# Reshaping an antibody interface against a Poribacteria nucleotidyltransferase

The target is a nucleotidyltransferase from a Poribacteria bacterium: MKLADIQKTLAESKDEIRREYKAEIQGIFGSYARGDFHADSDLDLLADFGESASLFDLVGLEEFLEAQFGCKVDVVSRRALRKEVRDAVAKEMVRL

The starting antibody Fv, with its heavy chain (HC) and light chain (LC) each numbered sequentially: VH: DVQLVEPGAELVQPGASVKMSCKASGYDISDYPMNWEKQRPGKGLEWIGNINQIFDYTNYDDKFKSKATLTIDTSSNTAYMQLSSLTSEDSAVYYCTRSYPLLPAYWGQGTSVTVSS VL: DIVMTQSQKFMSTSVGDRVSITCKASQNRRLRVAWYQQKPGQSPKALIYLASDRLTGVPDRFTGSGSGTDFTLTISNVQSEDLADYFCLQYTTHPYTFGGGTKLEIK

Predicted starting complex, target first:
């Protein structure tokens, strides 16, 4: 699974993601961003959620993207990033 | 424009296999999931499964896991479904459908499979 | 599996009328629901996705609504060409599952 194909799919789904899940994907991080992923690696995504979003929106977004990519997807809210990992994520993140 | 072209009819014997094609035009078949559906007269539609080349997955409804095999040939821009060990219950119209992004949005004309006695 | 039930197998109506076709899901959760029209001798055509959105080229007399377990396709100002079978679909989880269909007849 190539990073460019993931980026294209996220771009094509941007309006549905915003409307149905109250979210905007900011970037890809983790093993897929570093290029050291394997077959059972999670796809790690950083997202901003609107003020009215709930846990149901996050879970729903993960399920939607898992259906598209055929792998486990871990969506992390930007607000939920711990301070000590924030810099590492920023350095490795592939922005959309 | 997206088009999916399927053969019109297949007449096959019980116990045999059939491999039907779905030729895509207007897009690269690897880029989006391809679904397959079965429709028997008066029985409605059943989703068989889907396949995606770029993300390298194949999913089947459990009812069809031992019956159907989905493949893609990217060089000819064609998807295939093979049905094995045919019985009269396999007589149906079979559709290929392209997702957008997950909705089966674009439909072929269907292949009518008749399993003779 | 999520079962989609269309309890009305047949409906009869007249040109100019308003008709509603229902579909009930077996699970109360967020669902992606679509509606299809299949005219005699043709393949299905998608009308509605995400419960309420029309696909491009679908007349605005076709309206989708609902959430939770209850979904409705409404056809206002019915036309003679609306003679067809109508199916709902959930495309949220595998396997995707269709409703059994509702045949709309025009008097």

All structures and binding effects described here are predicted by computer, and none has been measured.

## CDR-H2 and the target's N-terminus

HC Phe55, in CDR-H2, nestles among target Met1, Asp5, Ile6, Thr9 and Phe69. Which way does predicted affinity move with HC Phe55 to Leu? Sharply downward, so the starting design remains the parent sequence, the best so far and the basis of the next step. The variant cannot be placed reliably on the target. Leucine is hydrophobic too, but probably cannot cover the surface that an aromatic ring does.

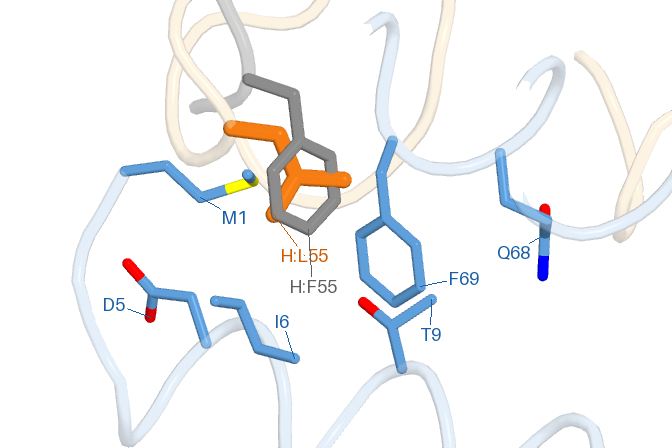
HC Phe55 to Leu, with the old side chain in gray, the new one in orange, and target Met1, Asp5, Ile6, Thr9 and Phe69 in blue. Throughout, dashed lines are the polar contacts of just the one model drawn; the description keeps to bonds found in a majority of the models.

## The loops facing the target's charged residues

HC Tyr32, in CDR-H1, touches and hydrogen-bonds to target Glu12, while LC Leu50, in CDR-L2, rests against target Glu16 and Glu20. With HC Tyr32 to Lys and LC Leu50 to Val, is modelled binding tightened or loosened? Tightened, by the look of it, and both substitutions are carried forward. The lysine forms a salt bridge with Glu12, and the valine retains only Glu20. Elsewhere, LC Arg30 gains a hydrogen bond to the backbone of target Phe56, and LC Arg32 meets target Phe64. The new charge pair is a plausible cause, though this step cannot apportion credit.

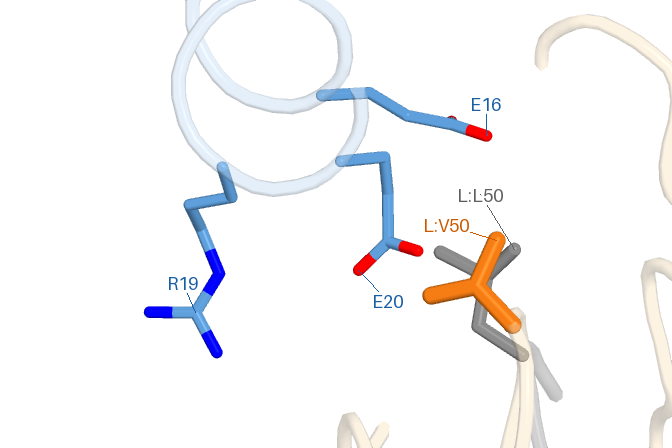
LC Leu50 to Val, beside target Glu16, Arg19 and Glu20.

HC Pro101, in CDR-H3, touches target Phe64 and Gln68. LC Arg30, in CDR-L1, pairs with target Asp57, leans on Tyr21 and hydrogen-bonds to the backbones of Glu20 and Phe56. Would you expect HC Pro101 to Thr with LC Arg30 to Lys to loosen the hold? No, the predicted hold is about the same, and neither is kept. The threonine hydrogen-bonds to target Glu16, but the lysine gives up Asp57 and Phe56, and HC Asp31 loses its salt bridge to target Lys8. Gains and losses may cancel.

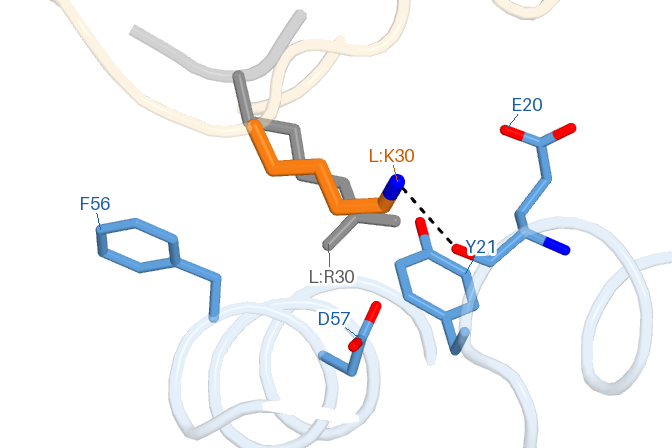
LC Arg30 to Lys, among target Glu20, Tyr21, Phe56 and Asp57.

In the parent sequence, HC Asp31 of CDR-H1 still pairs with target Lys8. Would HC Asp31 to Glu make the binder better? Probably not; predicted binding looks unchanged, and aspartate stays. Glutamate makes the same salt bridge, so the extra length seems to add nothing.

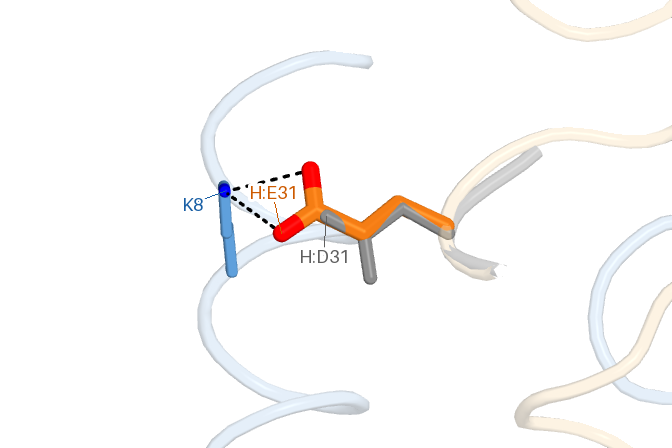
HC Asp31 to Glu, opposite target Lys8.

## Around target Gln68, Phe64 and Glu16

HC Asn52, in CDR-H2, has no lasting contact with the target. Does HC Asn52 to Arg give a better binder, a worse one or an equivalent? A better one, by prediction, and it joins the parent sequence. The arginine hydrogen-bonds to both the backbone and the side chain of target Gln68. Its length probably carries hydrogen-bond donors across a gap that asparagine cannot span.

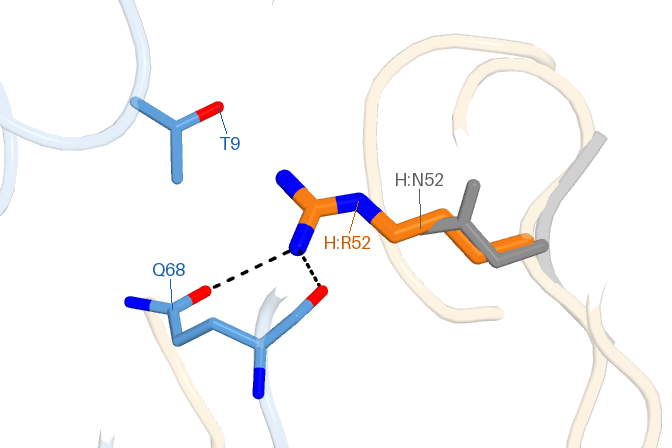
HC Asn52 to Arg, near target Thr9 and Gln68.

LC Arg32, in CDR-L1, lies against target Phe64. In which direction does computed affinity move with LC Arg32 to Tyr? Far downward, so arginine stays. The tyrosine touches and hydrogen-bonds to target Tyr21 but leaves Phe64. That exchange hardly explains so large a drop, although losing a positive charge near an acidic surface may contribute.

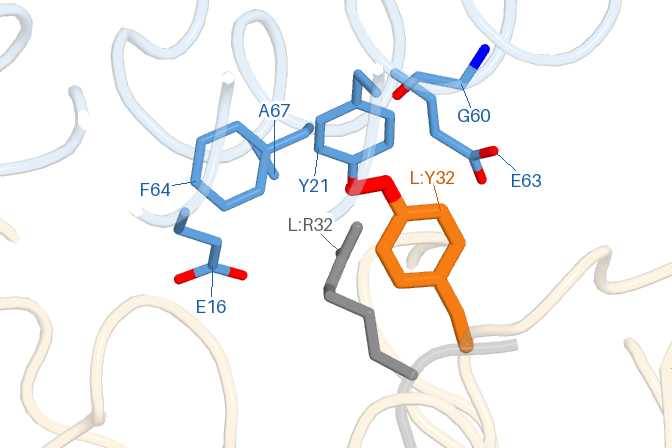
LC Arg32 to Tyr, with target Glu16, Tyr21, Glu63 and Phe64.

LC Tyr49, a framework residue, only grazes target Glu16 and Arg19. Up, down or flat: predicted binding after LC Tyr49 to Asp? Flat, and the parent sequence stands. The aspartate makes no persistent contact, which suggests that this position contributes little with either side chain.

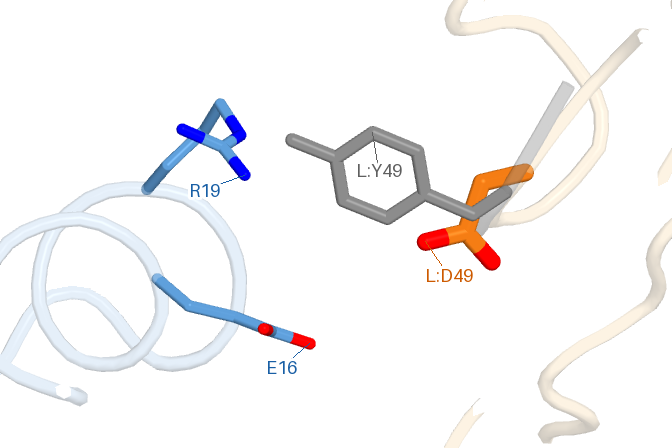
LC Tyr49 to Asp, near target Glu16 and Arg19.

In CDR-H3, HC Pro101 now rests on target Glu16 and Phe64, and HC Leu102 on target Phe64, Ala67 and Gln68. With HC Pro101 to Tyr and HC Leu102 to Tyr, does binding tighten or loosen? It is predicted to loosen greatly, and both are discarded. No dependable binding arrangement emerges. The bulky rings may crowd this helical surface, but we cannot blame either one alone.

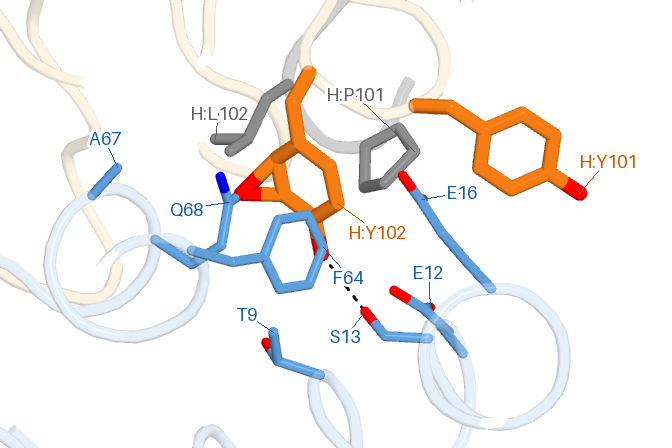
HC Pro101 to Tyr and HC Leu102 to Tyr, facing target Ser13, Glu16, Phe64, Ala67 and Gln68.

## CDR-H2 and the surface around target Phe69

HC Phe55 still sits between the target's N-terminal residues and Phe69, and HC Pro101 against target Glu16 and Phe64. Would you expect HC Phe55 to Tyr with HC Pro101 to Gln to weaken the grip? No, the modelled grip is much the same, and neither is adopted. The tyrosine keeps target Met1, Asp5 and Phe69, and hydrogen-bonds to Thr9 and the backbones of Asp5 and Ile6. The glutamine touches target Ser13 and hydrogen-bonds to it, to Gln68 and to the Glu12 backbone. These bonds may only repay the cost of taking polar groups out of water.

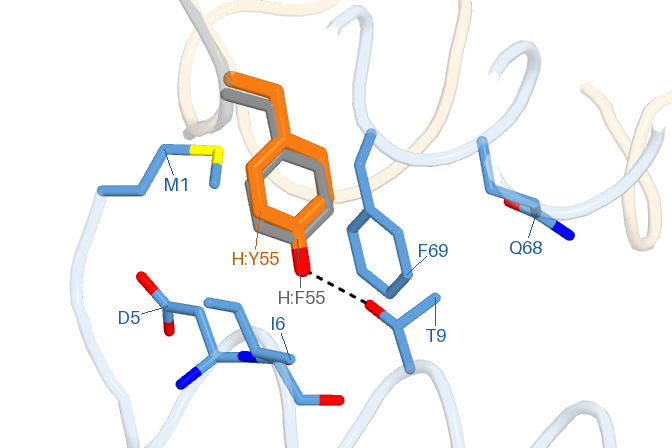
HC Phe55 to Tyr, among target Met1, Asp5, Ile6, Thr9 and Phe69.

The parent sequence has changed since the first step, though HC Phe55 touches the same residues. Would HC Phe55 to Leu improve the binder now? Probably not; its predicted binding looks far worse, and phenylalanine stays. Again the complex has no trustworthy placement, so the gains elsewhere apparently cannot make up for the ring.

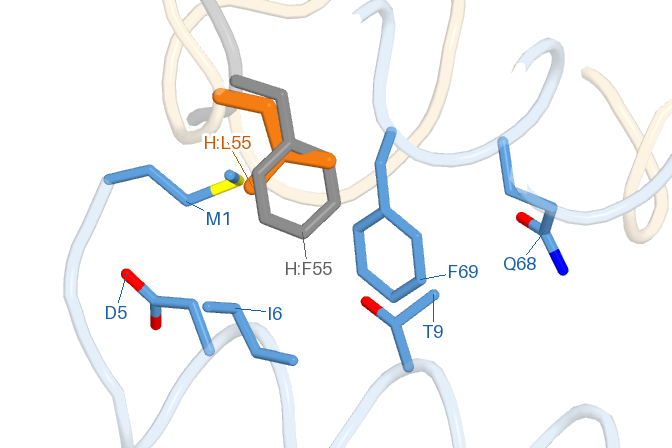
HC Phe55 to Leu, beside target Met1, Ile6, Thr9 and Phe69.

HC Phe55 thus keeps its niche, while LC Arg30 contacts target Glu20, Tyr21 and Asp57. How would you rate HC Phe55 to Trp with LC Arg30 to Lys: better, worse or equivalent? Far worse in the prediction, and both are dropped. The binding geometry becomes uncertain. Since the lysine appeared earlier in a neutral pair, an oversized tryptophan is the likelier cause, though it is not tested alone.

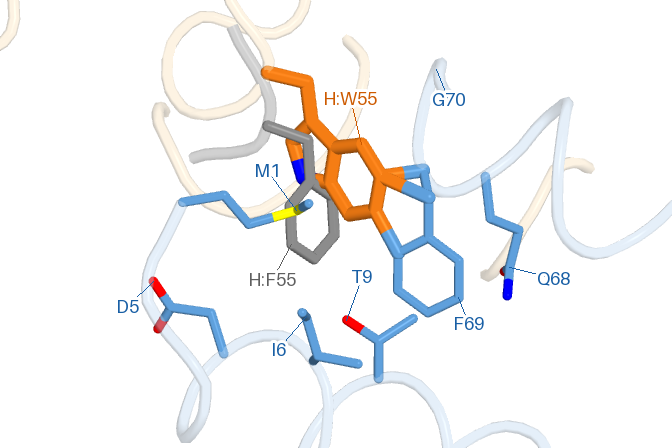
HC Phe55 to Trp, with target Met1, Asp5, Ile6, Thr9, Phe69 and Gly70.

HC Tyr57, also in CDR-H2, lies along target Gln68, Phe69 and Gly70 and hydrogen-bonds to the backbones of Ala67 and Gln68. Where does predicted affinity go with HC Tyr57 to Phe? Nowhere much, and tyrosine is retained. The hydrogen bonds vanish while the ring contacts persist, so the hydroxyl seems to offer little net benefit.

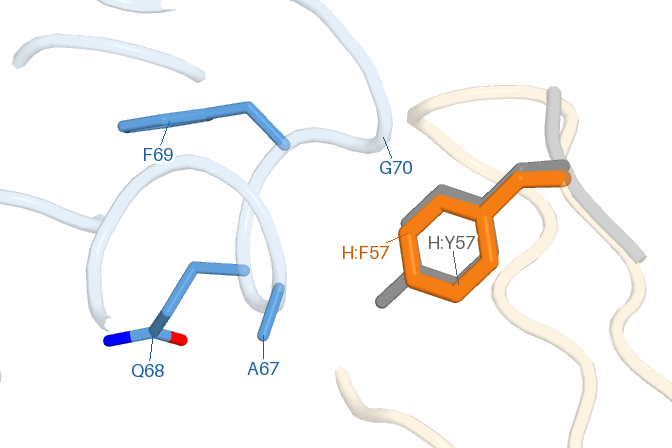
HC Tyr57 to Phe, along target Ala67, Gln68, Phe69 and Gly70.

HC Arg52 holds target Gln68 by its backbone and side chain. Is computed binding up, down or flat after HC Arg52 to Phe? Down, by a long way, so arginine remains. The variant has no convincing fit to inspect. A phenyl ring cannot supply those hydrogen bonds, and because asparagine managed without them, its rigid bulk may also get in the way.

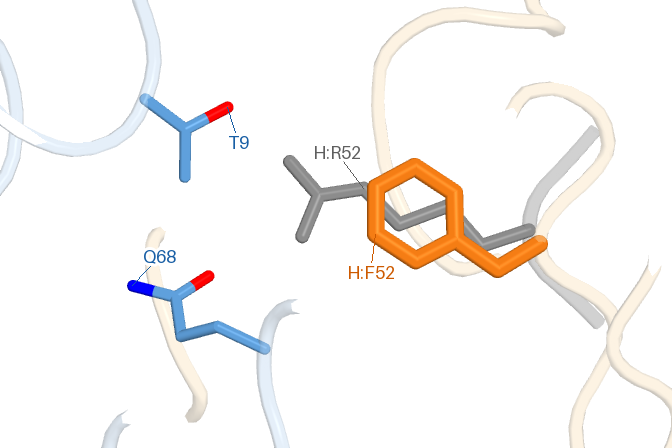
HC Arg52 to Phe, laid onto the pose of the parent sequence near target Thr9 and Gln68.

## Beside target Glu16 and Gln68

LC Val50 touches target Glu20. Does reverting LC Val50 to Leu tighten or loosen predicted binding? Seemingly neither, and valine stays. Leucine regains target Glu16, while HC Pro101 loses that contact and LC Arg32 loses target Phe64. This points to HC Lys32 as the likely source of the earlier paired gain.

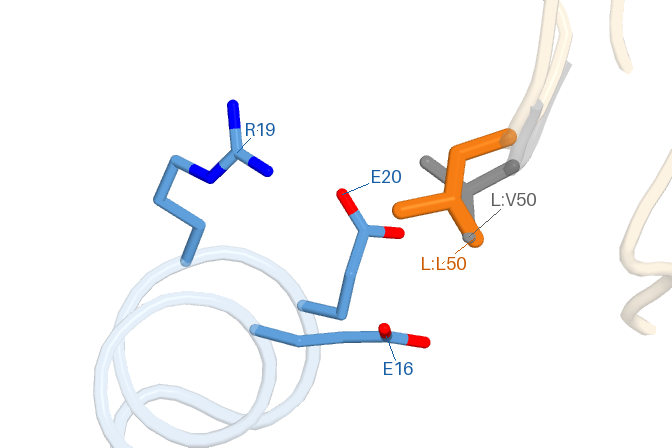
LC Val50 to Leu, beside target Glu16, Arg19 and Glu20.

HC Pro101 still meets target Glu16 and Phe64 in the parent sequence. Would you expect HC Pro101 to Asn to loosen the hold? No, it is predicted to tighten it, and the substitution is kept. The asparagine leaves Phe64 but stays against Glu16 and hydrogen-bonds to it and to target Ser13. A short amide probably suits these polar partners, to which proline can donate nothing. Threonine and glutamine also formed hydrogen bonds here without a gain, so geometry may matter, or their companion substitutions may have masked a benefit.

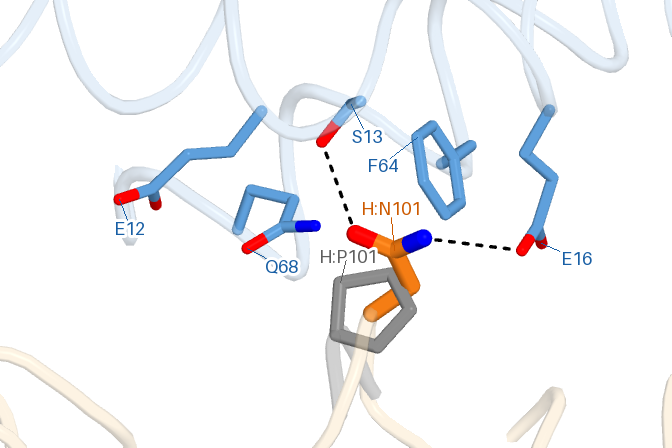
HC Pro101 to Asn, facing target Glu12, Ser13, Glu16, Phe64 and Gln68.

HC Tyr57 keeps its ring contacts and its bonds to the backbones of target Ala67 and Gln68. Would HC Tyr57 to Phe improve this new parent sequence? Probably not; modelled binding looks unchanged, and tyrosine stays. The ring again covers target Gln68, Phe69 and Gly70, supporting the inference that the hydroxyl is dispensable.

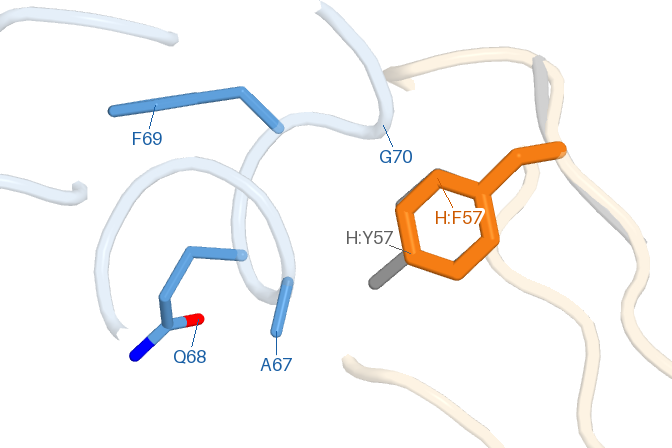
HC Tyr57 to Phe, against target Ala67, Gln68, Phe69 and Gly70.

## The whole interface

The best design carries HC Tyr32 to Lys, HC Asn52 to Arg, HC Pro101 to Asn and LC Leu50 to Val, and is predicted to bind far better than the start: VH: DVQLVEPGAELVQPGASVKMSCKASGYDISDKPMNWEKQRPGKGLEWIGNIRQIFDYTNYDDKFKSKATLTIDTSSNTAYMQLSSLTSEDSAVYYCTRSYNLLPAYWGQGTSVTVSS VL: DIVMTQSQKFMSTSVGDRVSITCKASQNRRLRVAWYQQKPGQSPKALIYVASDRLTGVPDRFTGSGSGTDFTLTISNVQSEDLADYFCLQYTTHPYTFGGGTKLEIK

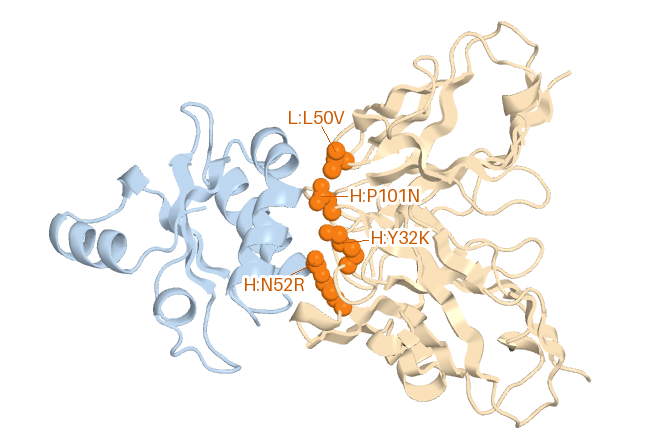
The final complex, with the target in pale blue, the binder in pale orange and the side chains that differ from the start as orange spheres.

What does this target want from a binder? The predictions favor a phenylalanine-sized aromatic ring at HC 55, between the target's N-terminus and Phe69. They also favor polar side chains matched to their partners: lysine at HC 32 for target Glu12, a long donor such as arginine at HC 52 for target Gln68, and a compact amide at HC 101 for target Ser13 and Glu16. Against target Phe64, they support keeping LC Arg32 and, less certainly, HC Leu102.

There appears to be latitude for either acid at HC 31, tyrosine or phenylalanine at HC 57, tyrosine or aspartate at LC 49, and valine or leucine at LC 50. The predictions argue against leucine and probably tryptophan at HC 55, phenylalanine at HC 52, tyrosine at LC 32, and tyrosines together at HC 101 and 102.